# Design review: a minibinder against ribosomal protein uL22

The target was uL22, a protein of the large ribosomal subunit, from an unclassified Candidatus Sumerlaeota organism. Its binding site combined a helical face bearing exposed hydrophobic side chains with strands and loops rich in positive charge.

Target sequence: MVSRATARFQPVAPRKMRYVADLIRGMTVAEAQTALSLLHRPSAVPIIKRLLGSAAANSQRADSDDLVVGRIWVGGGPTLKRWRARALGRGVTIRKRSSHITIELTGPLGGSEEA

Starting binder sequence: GPELYDENGRYLPFEERALISIDRAIARPERDDAIDAAKIAAAARGEDVELVFDEDDESEAEVAEELRQLRDIIIAAGSFESLLEVAAELARQQ

Predicted starting complex, target first:
């Protein structure tokens, strides 16, 4: 593990965050940022783009774009609930779920260099 | 991991790795969407079920569809270098 970044209390349901997390697992930073730039609808996208940038910056490496998303995982955060009256003669509970997400970057793919 | 290498131990190109990741992601069942639909149907039948719904900006199906569209773009691009050109072109249109 070269670097790590975590975003807590993100306002996205864990399952929806995991769809996007699964996409970028195993990509380089450059590849992941490019793939994410082509997604628009998922609310996880801007969160993961910022977190990936933080993980790359935390490496303090000039070649951080070549680092690999070695591990990425999503944990459940707190859920806020509120009650609302509805036309069915019943109340409904509205749930706002949250996530914690961590990215770990590992060394570059392929190619070894010797001094 | 192991899915990053072919049967000869060679590292897979970006487009092949990305397709593996996308296919695995979209294979996830849309479980939350299905649970919500079942609750709505039960309530419509007059059953005493707890009505709990998410305040999400998008459905699981909408996320999965975006990933399918990305899959098509990556296939058409054929390489990471070509994908970079596609992304740059789309950014200019914004």
């Amino acid at each position: 593990m070269v670097s790590r970044a975590t975003a807590r209390f993100q306002p996205v349901a864990p399952r929806k965050m995991r769809y996007v997390a699964d996409l970028i697992r195993g990509m380089t930073v450059a590849e992941a940022q490019t793939a994410l730039s082509l997604l628009h609808r998922p609310s996880a996208v801007p969160i993961i783009k910022r977190l990936l940038g933080s993980a790359a910056a935390n490496s303090q490496r000039a070649d951080s774009d070549d680092l690999v998303v070695g591990r990425i995982w999503v944990g459940g955060g707190p859920t806020l609930k509120r009650w609302r009256a509805r036309a069915l003669g019943r109340g409904v509970t509205i749930r706002k779920r949250s996530s914690h997400i961590t990215i770990e970057l590992t060394g570059p793919l392929g190619g070894s260099e010797e001094a | 991991g192991p899915e990053l290498y072919d049967e000869n131990g060679r590292y897979l190109p970006f487009e092949e790795r990305a397709l593996i990741s996308i296919d695995r992601a979209i294979a996830r069942p849309e479980r939350d969407d299905a649970i919500d639909a079942a609750k709505i149907a039960a309530a419509a039948r007059g059953e005493d079920v707890e009505l709990v719904f998410d305040e999400d900006d998008e459905s699981e199906a909408e996320v999965a569809e975006e990933l399918r569209q990305l899959r098509d773009i990556i296939i058409a691009a054929g390489s990471f270098e070509s994908l970079l050109e596609v992304a740059a072109e789309l950014a200019r249109q914004q």

The 94-residue binder began with helices 1, 3 and 4 against the face formed by target Y19, L23, T34 and L38. Its strand paired with the backbone of target T93 and R95, and the acidic loop that followed reached target K16, R41 and R82.

The structures and all effects on binding were computed predictions, not measurements. Each round was built on and compared with the current lead, initially the starting design.

## Round 1: A25L

A25L, in binder helix 1, gave a better predicted binder. Alanine had only grazed target Y19 and D22, whereas leucine rested against both and reached target L23. The larger hydrophobic side chain probably filled spare room on the helical face. This design became the current lead.

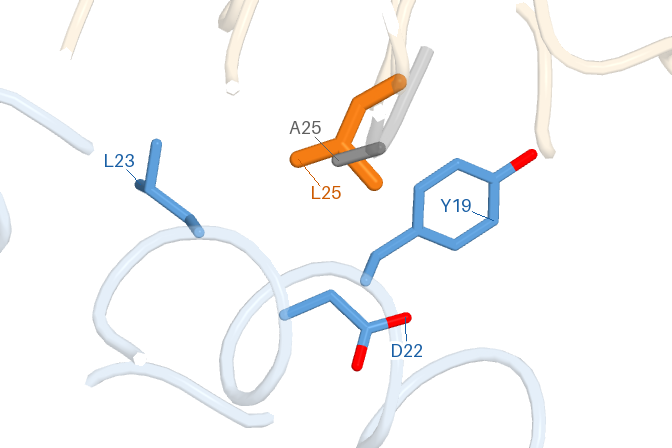
A25L beside target Y19, D22 and L23, with the old side chain in gray, the new one in orange and target residues in blue. The close-ups each come from a single predicted structure, whose polar contacts are dashed; some don't hold up in repeat predictions, and the text doesn't count them.

## Round 2: E81R

E81R, in binder helix 4, left the prediction essentially unchanged. Neither side chain held a steady contact with the target, which may explain why reversing the charge mattered so little. The mutation was not kept.

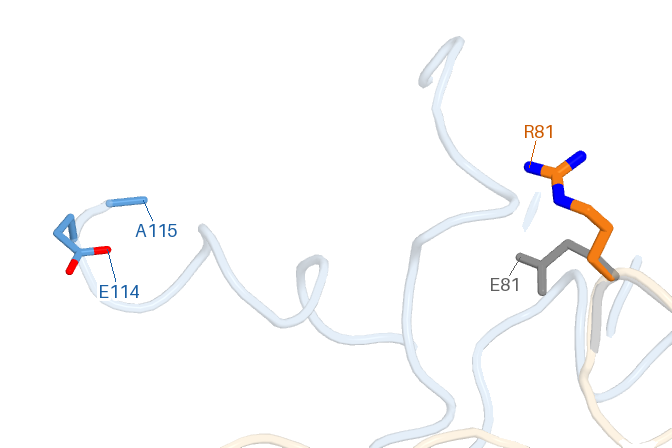
E81R with target E114 and A115.

## Round 3: L51P, D56E, F80Y

L51P, D56E and F80Y together came out behind in the prediction and were dropped. In the binder strand, proline kept a backbone hydrogen bond to target T93 but lost leucine's contact with target R90. The longer loop residue E56 gave up the salt bridge to target K16. In helix 4, Y80 added hydrogen bonds to target A30 and T34, so new polar contacts alone did not ensure a gain.

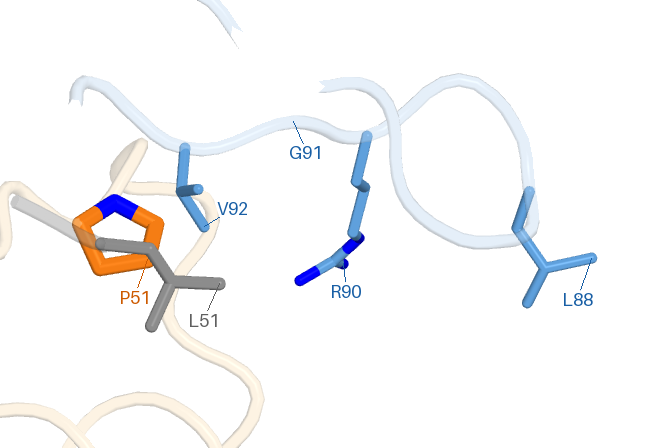
L51P with target L88, R90, G91 and V92.

## Round 4: F14L, D48Y, E60Q

Combining F14L, D48Y and E60Q made a far poorer predicted binder. In helix 1, L14 still met target M27 and E31, while loop residue Y48 lost aspartate's faint contact with target R90. In helix 3, neutral Q60 traded a salt bridge to target R15 for a hydrogen bond to target Y19. Weaker charge pairing may have contributed, but this round could not separate the mutations, and none was kept.

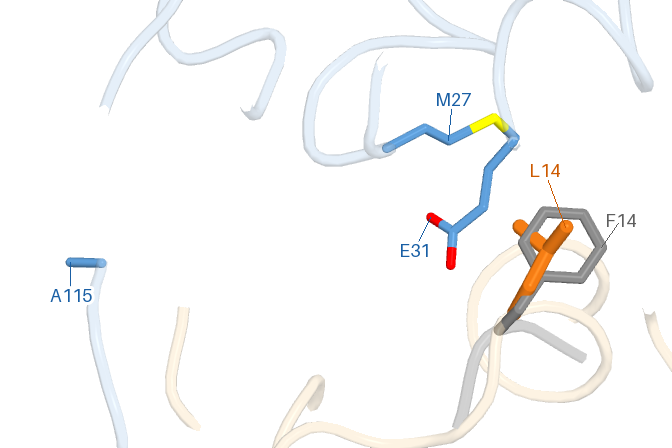
F14L with target M27, E31 and A115.

## Round 5: R17N, R31K, L84V

The set R17N, R31K and L84V was expected to hurt binding and was discarded. Asparagine removed the salt bridge from helix 1 to target E31, and K31 in binder helix 2 lost a marginal contact with target R15. In helix 4, the shorter V84 scarcely reached target T34, where leucine had rested. Any of these losses could have mattered.

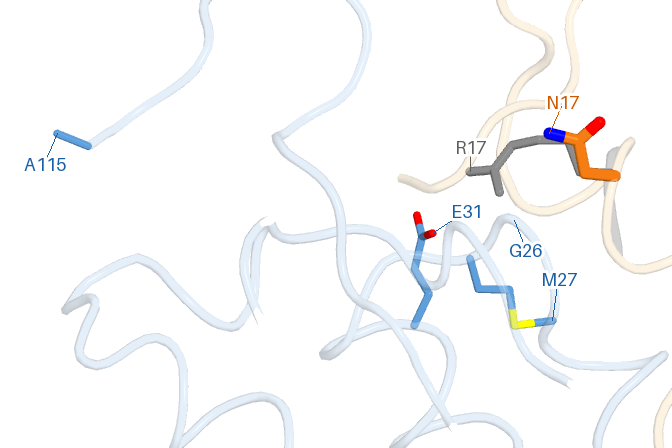
R17N with target G26, M27 and E31.

## Round 6: R31K, D54S, L70I

With R31K, D54S and L70I, the design fell behind in the prediction. Binder K31 stayed at the fringe of target R15, and I70 in helix 3 preserved the contacts with target L38 and L39. The clearest change was in the strand, where uncharged S54 lost the salt bridges to target R95 and R97. That was a plausible cause, though never tested alone. The current lead stood.

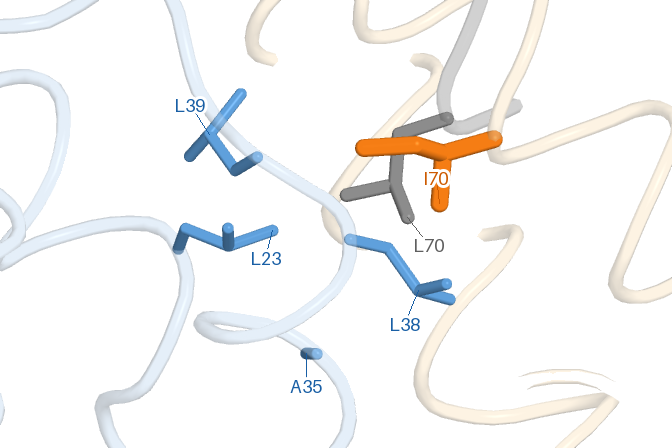
L70I with target L23, A35, L38 and L39.

## Round 7: E62D

E62D, in binder helix 3, produced a poorer predicted binder and was not kept. Glutamate had lain along target R41 and formed a salt bridge with it, whereas aspartate hardly reached it. Since the charge was the same, side-chain length appeared to matter.

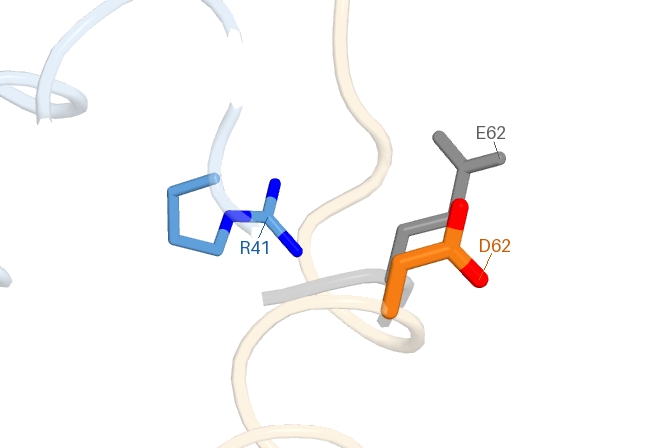
E62D with target R41.

## Round 8: L90M

L90M, in binder helix 4, came out about level in the prediction. Methionine turned a glancing contact with target L38 into a fuller one, but the extra packing brought no evident benefit. The current lead was retained.

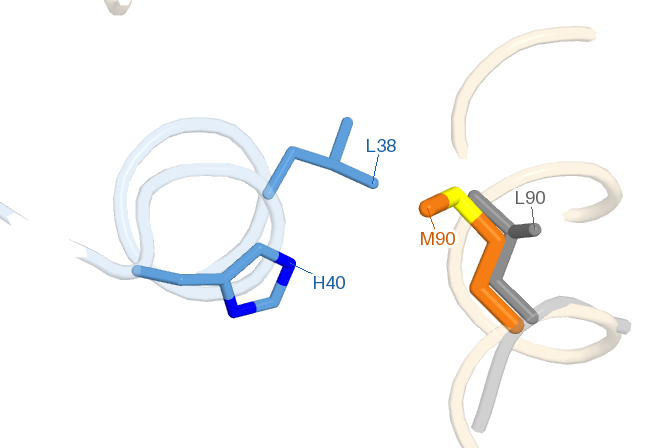
L90M with target L38 and H40.

## Round 9: Y11L, R31P, E55D

Y11L, R31P and E55D were together expected to hurt binding greatly. Loop residue L11 still touched target L109 but lost tyrosine's hydrogen bond to the backbone of target G26. Binder P31 remained marginal, although proline can disturb a helix. In the acidic loop, D55 lost the salt bridge to target R82, the packing against target I94 and K96, and the backbone pairing with target R95. The binder also shifted on the target, and the set was dropped.

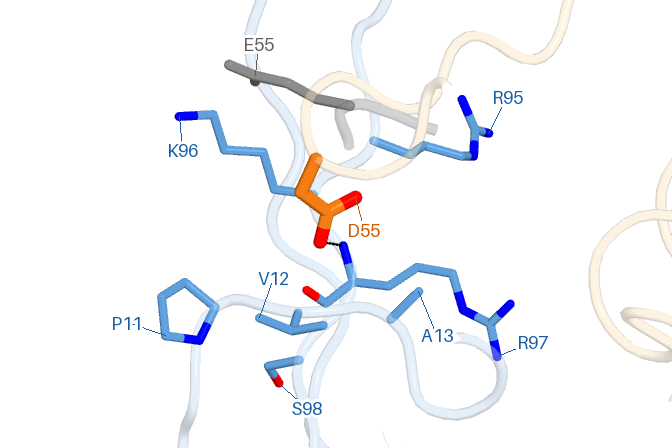
E55D with target A13, R95, K96 and R97.

## Round 10: A43H, E55D, F80E

A43H, E55D and F80E put the design far behind in the prediction and were discarded. In helix 2, H43 lost faint contacts with target L88 and R90. Binder D55 held no steady contact, and the binder again moved. In helix 4, F80 had covered target A30, E31 and T34; glutamate gave up that packing and placed a negative charge near target E31, probably an unfavorable pairing.

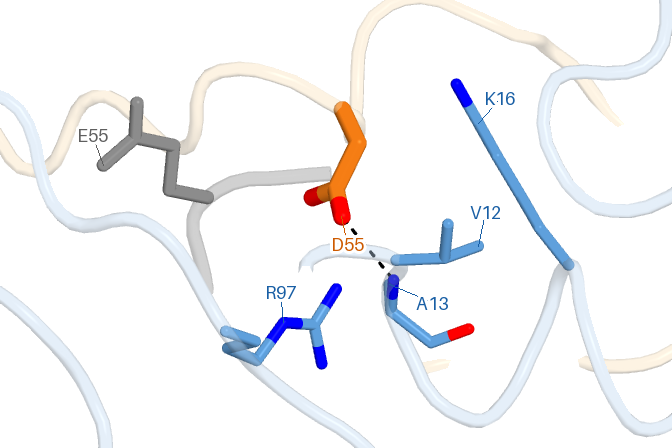
E55D with target V12, A13, K16 and R97, the old binder overlaid on the new pose.

## Round 11: Y11N, E60R, E81P

A much poorer predicted binder resulted from Y11N, E60R and E81P. The small N11 lost tyrosine's contacts with target G26 and L109. Binder R60 lost the salt bridge to target R15 and brought positive charge to a basic region. Binder P81 made no steady contact but may have strained helix 4. None was carried forward.

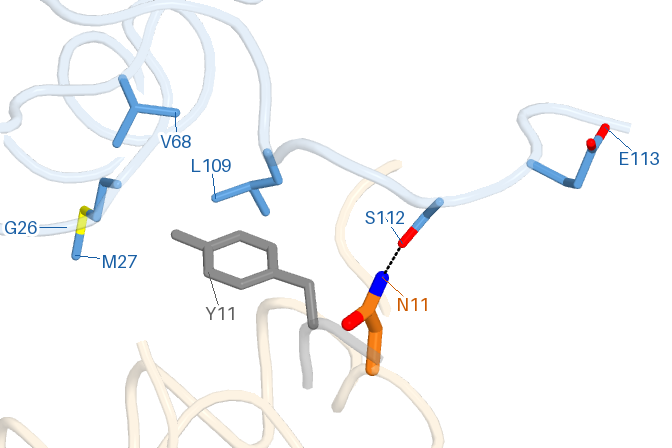
Y11N with target G26, M27, V68 and L109.

## Round 12: F53I, E66I, E81L

The design carrying F53I, E66I and E81L trailed the current lead in the prediction and was set aside. Binder I53 preserved the strand pairing and the contact with target V92, while L81 stayed off the interface. In helix 3, I66 lay against target L39, R41 and P42 but lost glutamate's hydrogen bonds to the backbone of target H40 and R41. That target loop may prefer a polar partner.

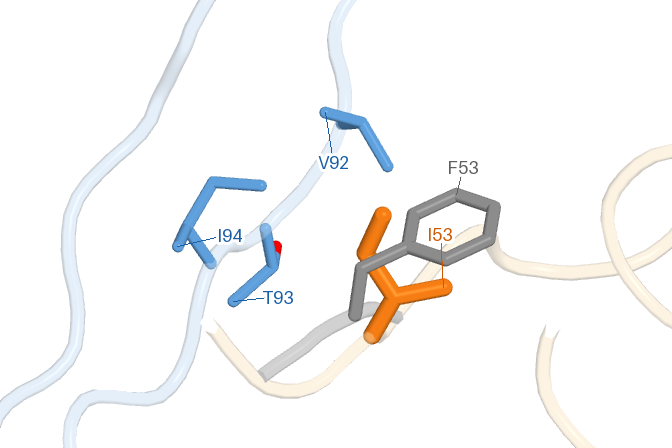
F53I with target V92, T93 and I94.

## Round 13: L25Y, R28L, A87L

L25Y, R28L and A87L made a far poorer predicted binder and were not kept. Binder Y25 met target R15 and Y19, leaving leucine's place beside target D22 and L23. Loop residue L28 lost the salt bridge to target D22, while L87 in helix 4 reached target T34 as well as L38. Binder F14 and R17 both lost contact with target E31, suggesting that added bulk had unsettled helix 1.

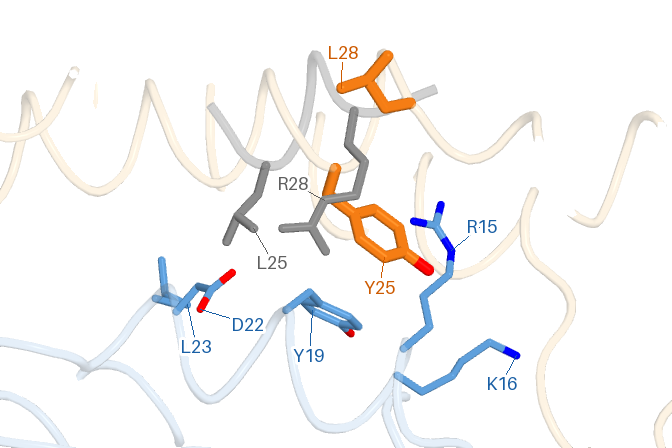
L25Y and R28L with target R15, Y19, D22 and L23.

## Round 14: E66D, L83R, L84W

Together, E66D, L83R and L84W were expected to hurt binding. The shorter D66 still touched target R41 and P42 but lost the hydrogen bonds to that loop's backbone. In helix 4, neither the charged R83 nor the bulky W84 replaced the leucines' contacts with the patch at target T34 and L38. Either region could have accounted for the decline, and the current lead stood.

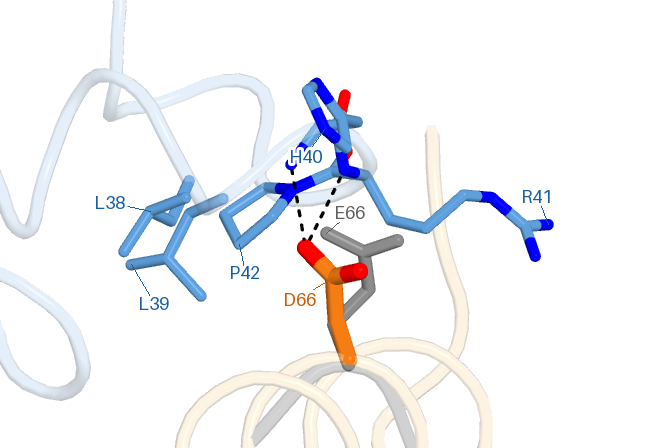
E66D with target L39, H40, R41 and P42.

## Round 15: F14L

F14L alone came out far behind in the prediction and was dropped. Leucine touched target M27 and E31 as phenylalanine had, so the local contacts did not explain the loss. More distant interactions disappeared, including the salt bridges from binder D32 to target R15 and from binder E55 to target R82. This mutation could have been enough to cause the decline in round 4.

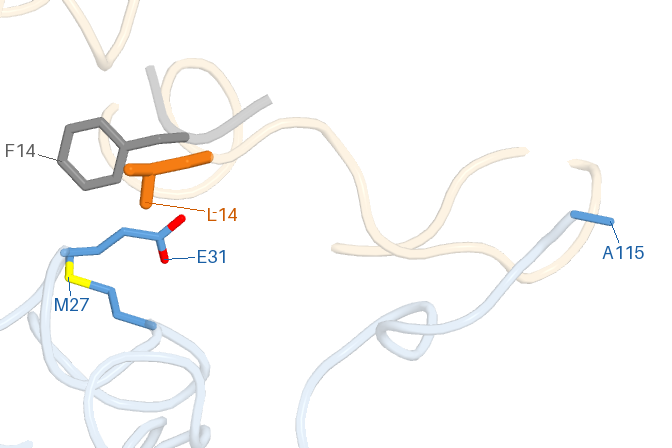
F14L beside target M27, E31 and A115.

## Round 16: S59Q

S59Q, in the binder's acidic loop, was expected to hurt binding severely. Glutamine made fuller contact with target K16 than serine had, but binder D32 and E55 lost their salt bridges to target R15 and R82, respectively. The larger side chain may have disturbed the loop's fit. Serine was retained.

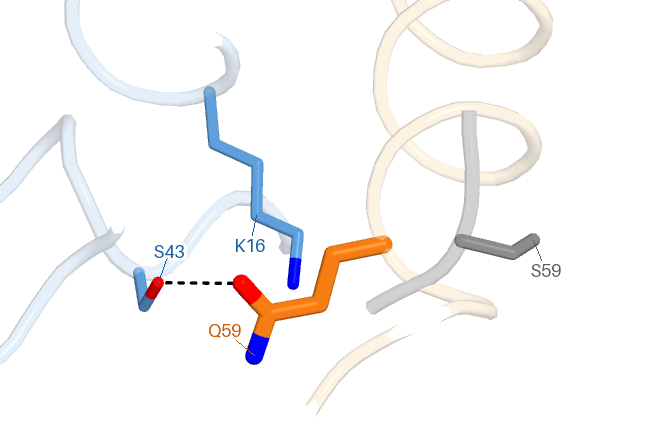
S59Q with target K16 and S43.

## Round 17: E55K

E55K gave a much poorer predicted binder and was discarded. Lysine kept none of glutamate's contacts with target R82, I94, R95 and K96, and the binder changed position. Repulsion from this basic patch was plausible, but both designs containing E55D had also shifted and fallen far behind. The position therefore seemed to need glutamate's length as well as its charge.

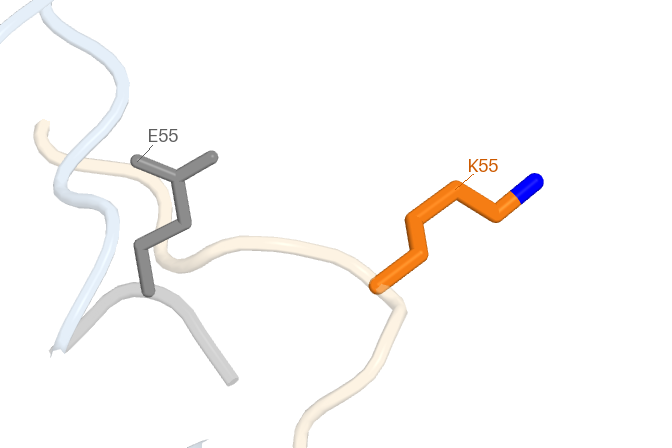
E55K with the old binder overlaid on the new pose and no target residue near enough to draw.

## Round 18: G1S, L4Y, S21N

G1S, L4Y and S21N were together expected to help binding. The binder's first residue stayed free of the target. Loop residue Y4, unlike leucine, rested against target G26 and hydrogen-bonded to the backbone of target R25. In helix 1, serine had only brushed target L23, whereas N21 lay against it and bonded to the backbone of target D22, L23 and R25.

Binder R17 also gained a hydrogen bond to the backbone of target G26. Satisfying this exposed stretch of backbone probably supplied the benefit, though no single mutation could be credited. This design became the current lead.

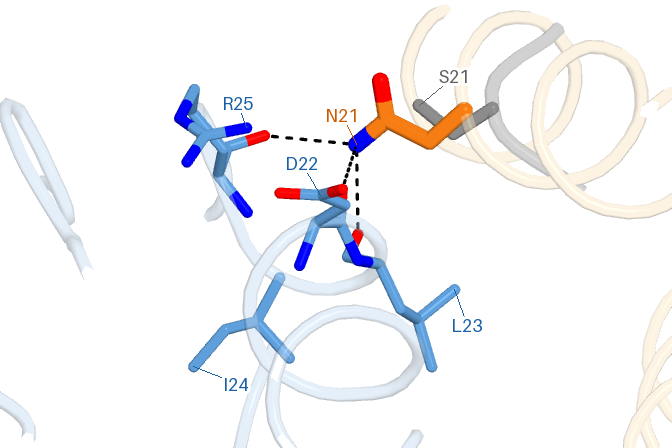
S21N with target D22, L23, I24 and R25.

## Round 19: E58F, E66Y, F80E

E58F, E66Y and F80E came out far behind the current lead in the prediction and were not kept. Loop residue F58 still touched target R41 and P42 but lost the hydrogen bonds to target S43. Binder Y66 lost those to the backbone of target H40 and R41, and binder E80 again sat near the like charge of target E31. The set appeared to put rings where polar groups were favored and an acid where a ring had fitted.

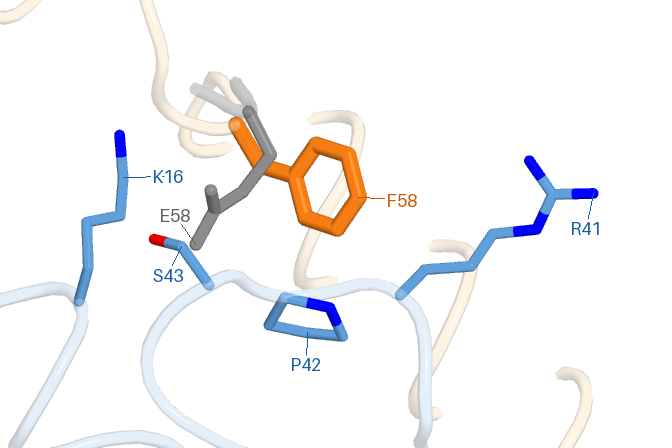
E58F with target K16, R41, P42 and S43.

## The final design

The best design came from round 18 and carried G1S, L4Y, S21N and A25L. It was a far better predicted binder than the start, with a confidently modelled interface.

Final binder sequence: SPEYYDENGRYLPFEERALINIDRLIARPERDDAIDAAKIAAAARGEDVELVFDEDDESEAEVAEELRQLRDIIIAAGSFESLLEVAAELARQQ

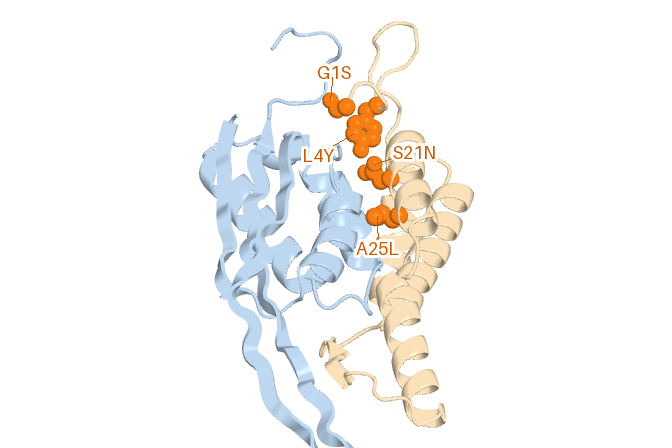
The final complex, with the target in pale blue, the binder in pale orange and the side chains changed from the start as orange spheres.

## What this target wants from a binder

On the helical face, the predictions favored leucine at binder position 25, against target Y19, D22 and L23; this was the only gain traced to a single mutation. They also favored side chains that hydrogen-bond to the target backbone from D22 to G26, as binder Y4, Y11 and N21 did. Phenylalanine was strongly preferred to leucine at binder position 14, near the salt bridge from binder R17 to target E31. Hydrophobic binder residues L70, F80, L83 and L84 covered the patch around target T34 and L38, although these were varied only in combinations.

Along the basic surface, the predictions favored a paired strand and acids with enough reach. The clearest cases were binder E55 facing target R82 and binder E62 facing target R41. Combined mutations also supported keeping binder D54 against target R95 and R97, binder D56 against target K16, and binder E58 and E66 as hydrogen-bond partners for the target loop from H40 to S43. Binder position 59 did much better with a small serine than with glutamine.

The predictions argued against shortening or reversing the interface glutamates, replacing their hydrogen bonds with hydrophobic contact, or placing an acid at binder position 80 beside target E31. Extra contact alone was a poor guide: the favored designs added packing and hydrogen bonds around target L23 while preserving the strand pairing and the acidic loop's salt bridges.